# Reading a minibinder's interface with an archaeal amidohydrolase-related protein

The starting design is an 86-residue minibinder that sets two helices and an N-terminal loop against its target, an amidohydrolase-related domain-containing protein from an unclassified archaeon. All structures and outcomes here are computed, and none comes from an experiment.

Starting binder: MFDFSFEEALDILLEALKEITSLEAEKNIAQVFVDILDALKAKSKSSKPLLEALKSLLEADDEESAKKAIKVLKKAAKEVKKEKKK

Target, possibly one domain of the full protein: MIIDVHNHIGKNNTINSTKGKILAEQRKAGVDYSIIFPLHNNDYDNLNKSVINTCIKEKSLIPFLRVRSDNDLKKMLKKYDGKFRGVKIHTKNDNIGMKSLNEIAGIAENNNLIVLFHSDNEIILDCEPVIKEFRKVNFIAAHGTSYEDYLAMYKKYDNLFFGTSIKMSPMSMKRLSSINPEKLLFGSDYPYSTPLIERMRIELAPEDYLSRKHKSLILGLNARKLLGL

Predicted structure:
């Protein structure tokens, strides 16, 4: 069971990530399920509608909606309640302040939604009060590492998961897995990388870095449990 | 299950670089292979030019310098594959 928790769909001047391309990448990498959400844009209403419509037709695609505020999330629930599994947020690119972040997490708690957020060294710390407050919400920090603040956050919160895409070296996976191997989630960040390339980062790790069991957990079994698949 | 030889991983890298249209994505892919080589502690004679080409791609400032680094990477990958077949 291989589950990729991090894929963008949408178009800009240099990127055109389509349903067809995402499905082709799944086949190349042997990926069974992929979380998809909109690429960065000024307005997510049409892109979120496209995510919903795509995932209705494609069982292997799991919808997360991209929201910029608690009002956006309320609007999405009014339109699409029961049709998406989580939200994608980017506090810097979408200008989400702490009040809105707190409200988004509260709504997610009440609606059993996962919160996947873009992270860096600053964002992971800014999100700590919300992760601490809303223990029933599962949070996925995209682009996790094992450095200083990330490591401390990983140790503290059972509801905080790290996506492996882009930044998580095999050494970081070794360190984080030695603490808790069940909180790491394979992600590609397609189209900024590919599922097959990012899967190789995990599969080619030496056995003394990641056991076969830990590779299976990271590649899909952890996300399978989280998503109820 | 899904199993890779390192030679197959090199073919996958080069194929991905043909399809990638952004410098950012090319660098992200190169970083994966730097990480893999580091984790494998690859020290062979043929691994050094491969690592150097990957690092040159990571440092590229534009698509032209990235294309030059990718050409060197292709050559280095062929040498690694030749060494393994012996």
């Amino acid at each position: 069971m291989i589950i990729d928790v991090h894929n963008h769909i949408g178009k800009n001047n240099t990127i055109n990530s389509t349903k067809g391309k995402i499905l082709a990448e799944q086949r190349k990498a042997g990926v069974d399920y992929s979380i998809i959400f909109p690429l960065h844009n000024n307005d997510y209403d049409n892109l979120n509608k496209s995510v919903i419509n795509t995932c209705i037709k494609e069982k292997s695609l799991i919808p997360f909606l991209r929201v910029r505020s608690d009002n956006d999330l309320k609007k999405m629930l009014k339109k699409y309640d029961g049709k998406f599994r989580g939200v994608k947020i980017h506090t810097k690119n979408d200008n989400i302040g702490m009040k809105s972040l707190n409200e988004i997490a509260g709504i997610a708690e009440n609606n059993n939604l996962i919160v996947l957020f873009h992270s860096d060294n600053e964002i992971i710390l800014d999100c700590e009060p919300v992760i601490k407050e809303f223990r029933k919400v599962n949070f996925i920090a995209a682009h996790g590492t094992s450095y200083e603040d990330y490591l401390a956050m990983y140790k503290k919160y059972d509801n905080l998961f790290f996506g492996t895409s882009i930044k998580m070296s095999p050494m970081s996976m070794k360190r984080l897995s030695s603490i808790n191997p069940e909180k790491l989630l394979f992600g590609s960040d397609y189209p900024y990388s590919t599922p097959l390339i990012e899967r190789m980062r995990i599969e080619l790790a030496p056995e003394d870095y990641l056991s076969r069991k830990h590779k299976s957990l990271i590649l899909g079994l952890n996300a399978r449990k989280l998503l109820g698949l | 299950m899904f199993d890779f030889s390192f030679e197959e991983a090199l073919d996958i890298l080069l194929e991905a670089l043909k399809e990638i249209t952004s410098l950012e994505a090319e660098k992200n892919i190169a970083q994966v292979f730097v990480d893999i080589l580091d984790a494998l502690k690859a020290k062979s004679k043929s691994s050094k030019p491969l690592l150097e080409a990957l690092k040159s791609l990571l440092e590229a400032d534009d698509e032209e310098s990235a294309k030059k680094a990718i050409k060197v990477l292709k050559k280095a990958a062929k040498e690694v594959k030749k060494e393994k077949k012996k």

The site centers on a target helix bearing L196, I197, M200 and L204. The binder covers these nonpolar residues with F2 and F4 from its loop, A9, I12 and A16 from helix 1, and I29, V32, F33 and I36 from helix 2. Binder D35 forms a salt bridge with target R201, and binder N28 hydrogen-bonds to the backbone of target Y192.

Each mutant is built on and compared with the best design so far, called the reference. Substitutions always refer to the binder.

## Mutant 1

What does A9S, in helix 1, do?

Result: It is predicted to be tolerated, and the reference stays. Serine lies against target M200 as alanine does. It adds only a hydroxyl, so it probably fits much the same space.

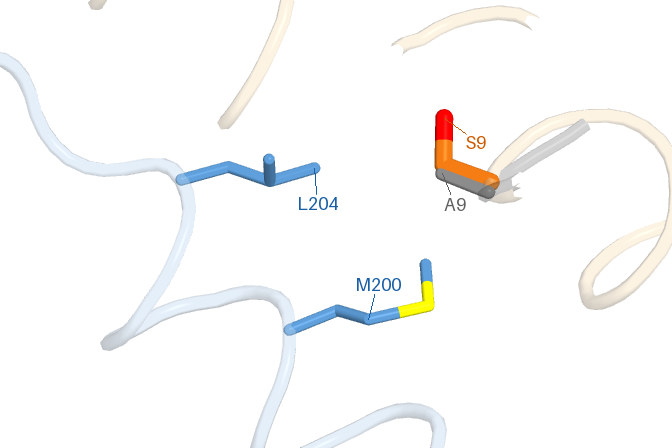
A9S beside target M200 and L204, with the old side chain gray, the new one orange and target residues blue. Dashes in these pictures mark polar contacts in a single prediction; the description keeps to bonds found in a majority of the models.

## Mutant 2

How does L13Y/E19T/I29R, spanning both helices, fare?

Result: It ranks far worse and is dropped. R29 gives up isoleucine's contact with target I197 and only grazes target Y192. Y13 loses leucine's faint touch on I197, and T19 loses the salt bridge to target K28, though it also removes a like charge near target E25. Putting a charge beside nonpolar I197 is a plausible cost, but the substitutions cannot be separated.

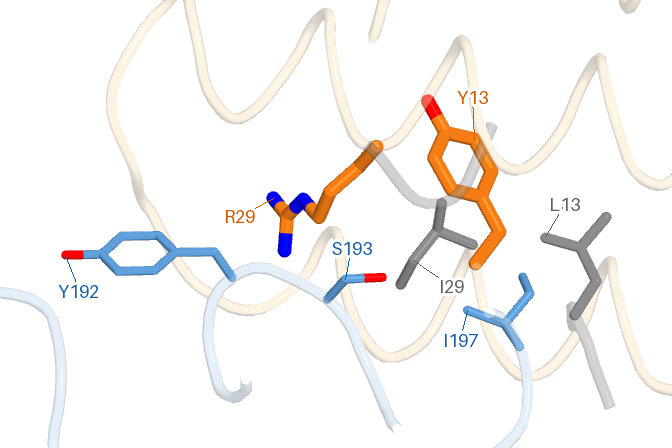
I29R and L13Y with target Y192, S193 and I197.

## Mutant 3

What follows from F4Y/I12V/D35E?

Result: This set is predicted to weaken binding and is not kept. Binder F4 spans target L196, M200, E203 and L204, whereas Y4 holds only M200. V12 keeps target L196 and M200 and adds I197, and the longer E35 preserves the salt bridge to R201. Binder A39 also loses target P206 and Y209. No single substitution can be blamed from this mutant.

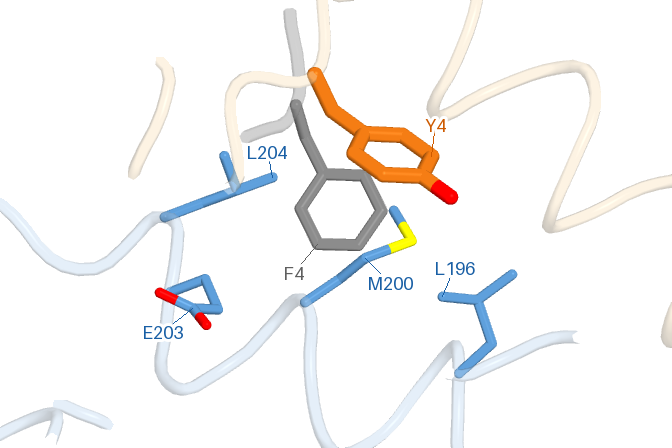
F4Y with target L196, M200, E203 and L204.

## Mutant 4

How does helix 2 respond to F33L/A39F/L40T?

Result: The combination is predicted to be very damaging, so the reference stands. F39 adds target A205 to alanine's contacts with P170, P206 and Y209. However, L33 lacks phenylalanine's hold on target M200, and T40 loses leucine's light contact with L204 and P206. Thinner nonpolar cover, crowding at position 39, or both may be responsible.

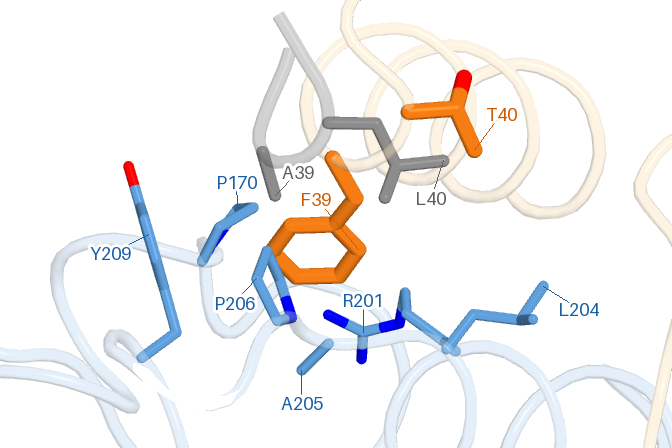
A39F and L40T with target P170, L204, A205, P206 and Y209.

## Mutant 5

What happens with L40I, in helix 2?

Result: The ranking is essentially unchanged, and leucine stays. Where leucine brushes target L204 and P206, isoleucine settles against P206. Either nonpolar side chain seems adequate at this edge of the site.

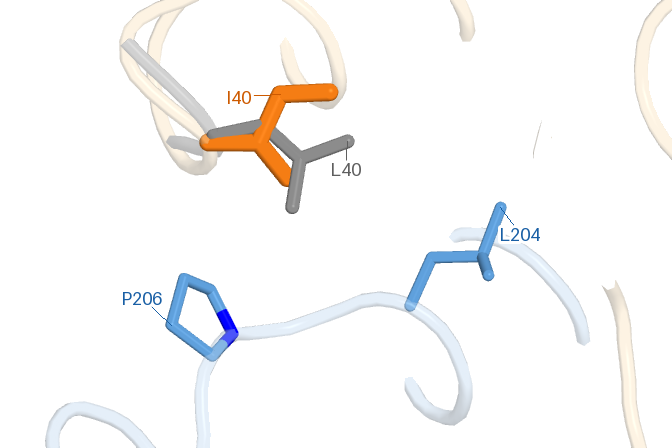
L40I with target L204 and P206.

## Mutant 6

What is the effect of E24L/A25M/A39Y, all in helix 2?

Result: Binding is predicted to weaken sharply, and the set is discarded. L24 still meets target Y192, M25 reaches beyond it to I15 and P191, and Y39 spreads further and hydrogen-bonds to the backbone of target R201. Yet binder D35 loses target S169, and binder I36 loses R201. The added bulk may disturb how the helix sits, despite the new contacts.

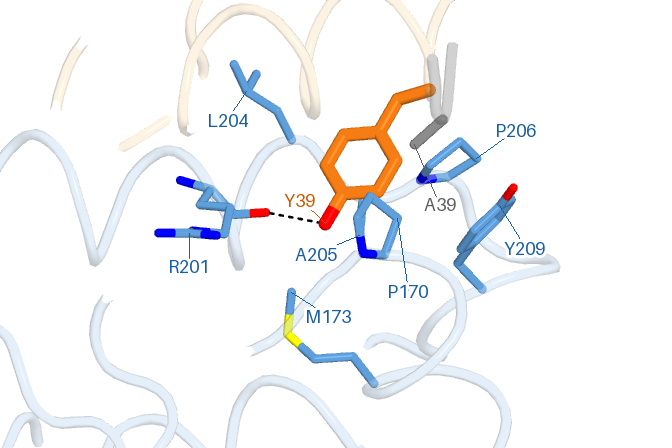
A39Y with target P170, R201, L204, A205, P206 and Y209.

## Mutant 7

How does E24F, in helix 2, compare?

Result: It ranks far worse and is rejected. Glutamate rests against target Y192, but with phenylalanine the binder cannot be placed reliably, so there are no new contacts to read. This spot may suit a flexible, polar side chain better than a rigid ring.

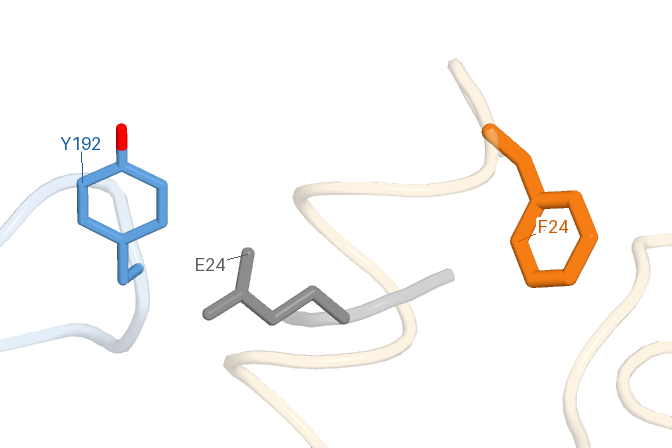
E24F laid onto the earlier design's pose, beside target Y192.

## Mutant 8

What comes of F4L/I20M/A39R?

Result: The trio is predicted to be damaging and is set aside. Of phenylalanine's partners, L4 retains only target M200, while M20, in a loop, remains marginal near target P191 and T194. R39 hydrogen-bonds to the backbone of target L204 but leaves P170 and Y209. Every larger residue so far at position 39 belongs to a poorer design, though never as a lone substitution.

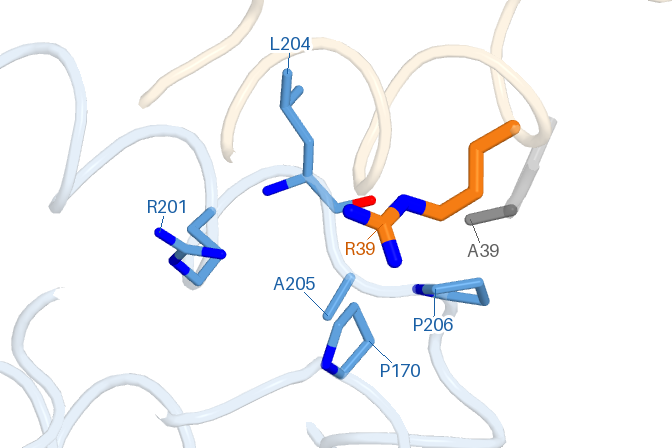
A39R with target P170, L204, A205 and P206, the old binder laid onto the new pose.

## Mutant 9

What does A9Y do in helix 1?

Result: Predicted binding weakens greatly, and alanine is retained. Tyrosine keeps target M200 and reaches L204, but binder F4 loses target E203 and binder A39 loses Y209. Since serine is tolerated here, size is the likely problem: a large ring may push the partners out of alignment.

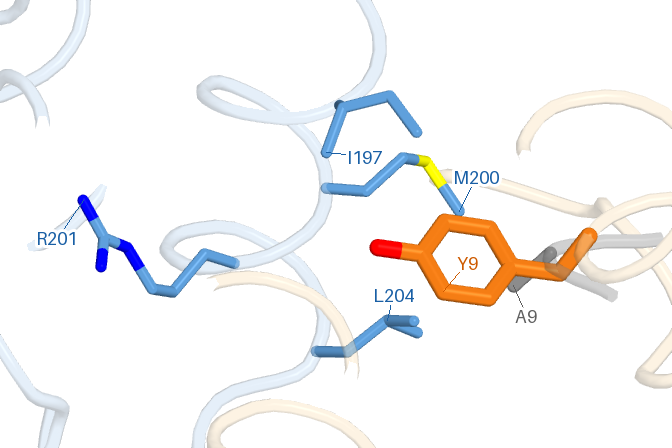
A9Y with target I197, M200, R201 and L204.

## Mutant 10

How does F2Y, in the N-terminal loop, fare?

Result: It ranks about level with the reference, which stays. Phenylalanine lies against target A29, L196 and R199, while tyrosine only skims R199 and E203. The original contacts therefore appear to contribute little.

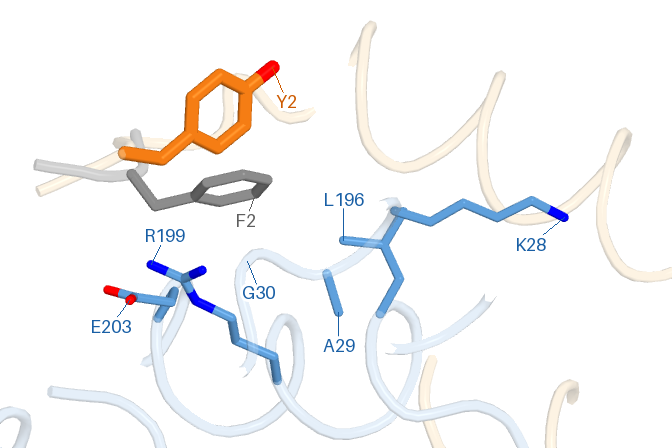
F2Y with target A29, L196, R199 and E203.

## Mutant 11

What is the effect of L13H, in helix 1?

Result: The mutant ranks worse and is not carried forward. Leucine scarcely reaches target I197, whereas histidine presses against both I197 and M200, and binder F33 loses M200. A polar ring may be a poor replacement for phenylalanine over this nonpolar surface.

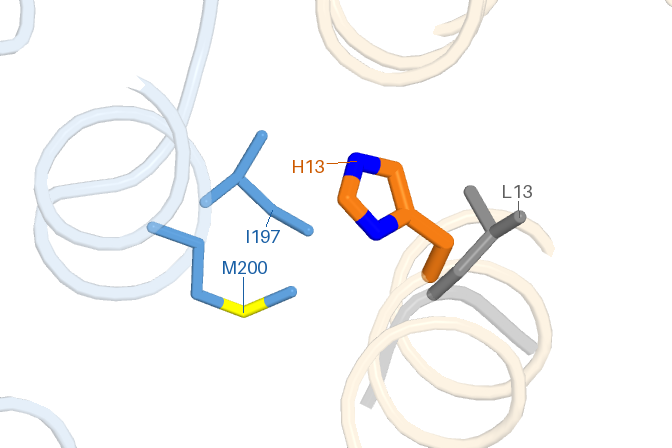
L13H with target I197 and M200.

## Mutant 12

What happens with F2Y/N28F/I36Y?

Result: The set is predicted to be severely damaging and is dropped. No dependable binding position emerges. In the reference, binder N28 meets target I166 and the Y192 backbone, and binder I36 nestles among target M200, R201 and L204. F2Y is tolerated alone, so suspicion falls on the rings at 28 and 36, which could remove a hydrogen bond and overfill a snug site.

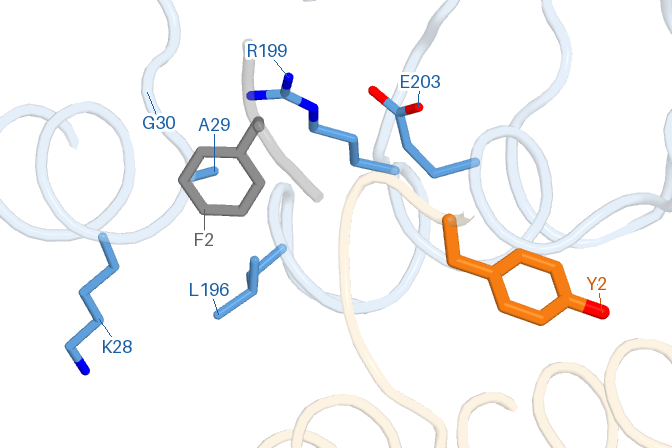
F2Y laid onto the earlier design's pose, with target A29, L196, R199 and E203.

## Mutant 13

What does F4Y do by itself?

Result: It is predicted to strengthen binding and becomes the reference. Tyrosine touches target L196, M200 and L204 more lightly than phenylalanine does. Elsewhere, binder I29 gains target S193, binder L40 gains P206, and binder F2 loses L196. Helix 2 may sit better, but the contacts do not clearly explain the gain. The setback in mutant 3 now seems to stem from I12V, D35E or the combination.

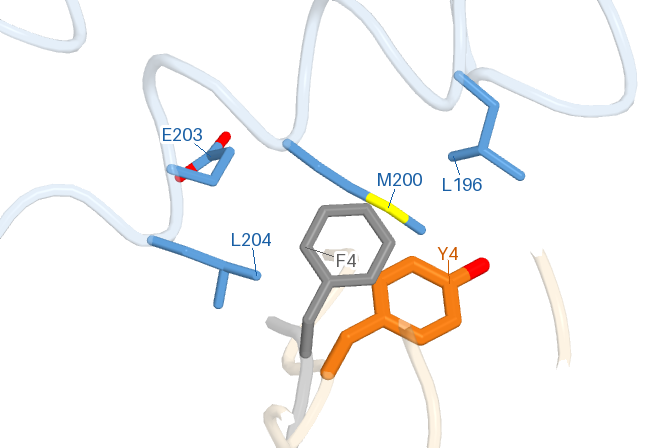
F4Y with target L196, M200, E203 and L204.

## Mutant 14

How does F2S/F6Y/I29V compare?

Result: It makes little difference to the ranking, so the F4Y design remains the reference. S2 trades phenylalanine's contact with target R199 for a hydrogen bond to the E203 backbone. Y6, in helix 1, brushes target L204, which F6 does not steadily reach, and V29 keeps target S193 and I197. Position 2 again looks permissive.

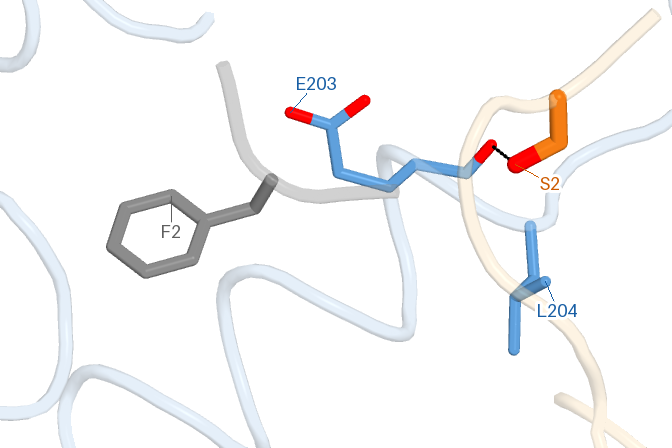
F2S with target E203 and L204, the old binder laid onto the new pose.

## Mutant 15

What follows from M1S/D3P/I29V?

Result: The set is predicted to be advantageous, and all three substitutions join the reference. S1 makes a faint contact with target R199 that methionine lacks, position 3 stays clear of the target, and V29 retains target S193 and I197. Proline might stiffen the loop, but the contacts explain little. I29V also appears in the neutral mutant 14, and no substitution can take sole credit.

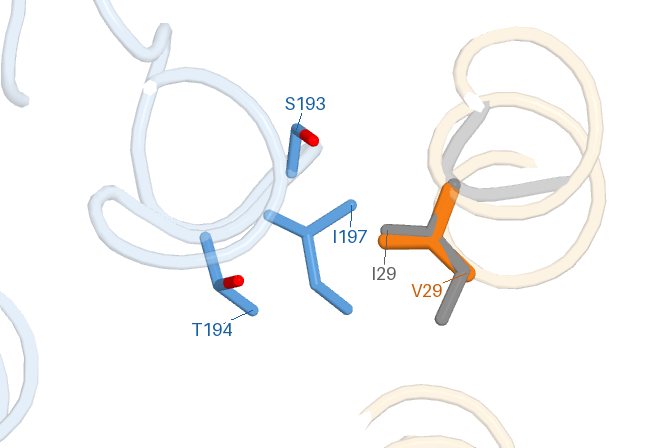
I29V with target S193, T194 and I197.

## What this target wants

The best design is mutant 15, which carries M1S/D3P/F4Y/I29V. It ranks far better than the start, and its interface is predicted with confidence.

Final binder: SFPYSFEEALDILLEALKEITSLEAEKNVAQVFVDILDALKAKSKSSKPLLEALKSLLEADDEESAKKAIKVLKKAAKEVKKEKKK

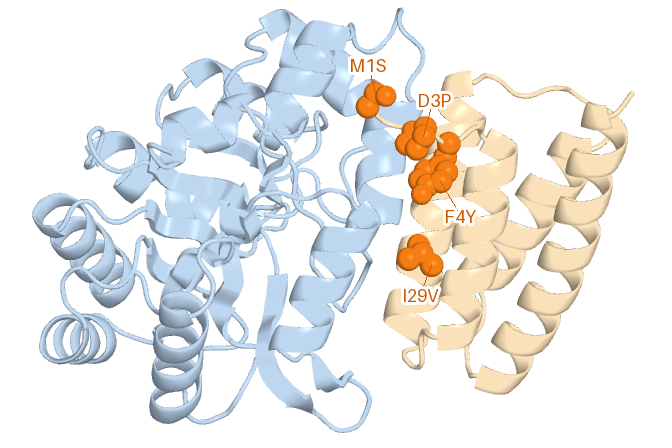
The final complex, with the target pale blue, the binder pale orange and the side chains that differ from the start as orange spheres.

The predictions favor nonpolar cover for target L196, I197, M200 and L204, supplied by binder I12, V32, F33, I36 and valine or isoleucine at 29. Around this core, the best design keeps D35 paired with target R201, and E24 and N28 against target Y192. Its loop residue T21 also hydrogen-bonds to the backbone of target T14.

Binder position 9 favors a small side chain, and position 4 favors tyrosine over phenylalanine. Position 40 accepts leucine or isoleucine, and position 2 is forgiving.

The predictions argue most directly against tyrosine at 9, histidine at 13 and phenylalanine at 24. Bulk at 39, rings at 28 or 36 and arginine at 29 are also suspect, though seen only in combinations. Extra contacts are a poor guide here, as several larger side chains touch more of the target in designs that rank worse.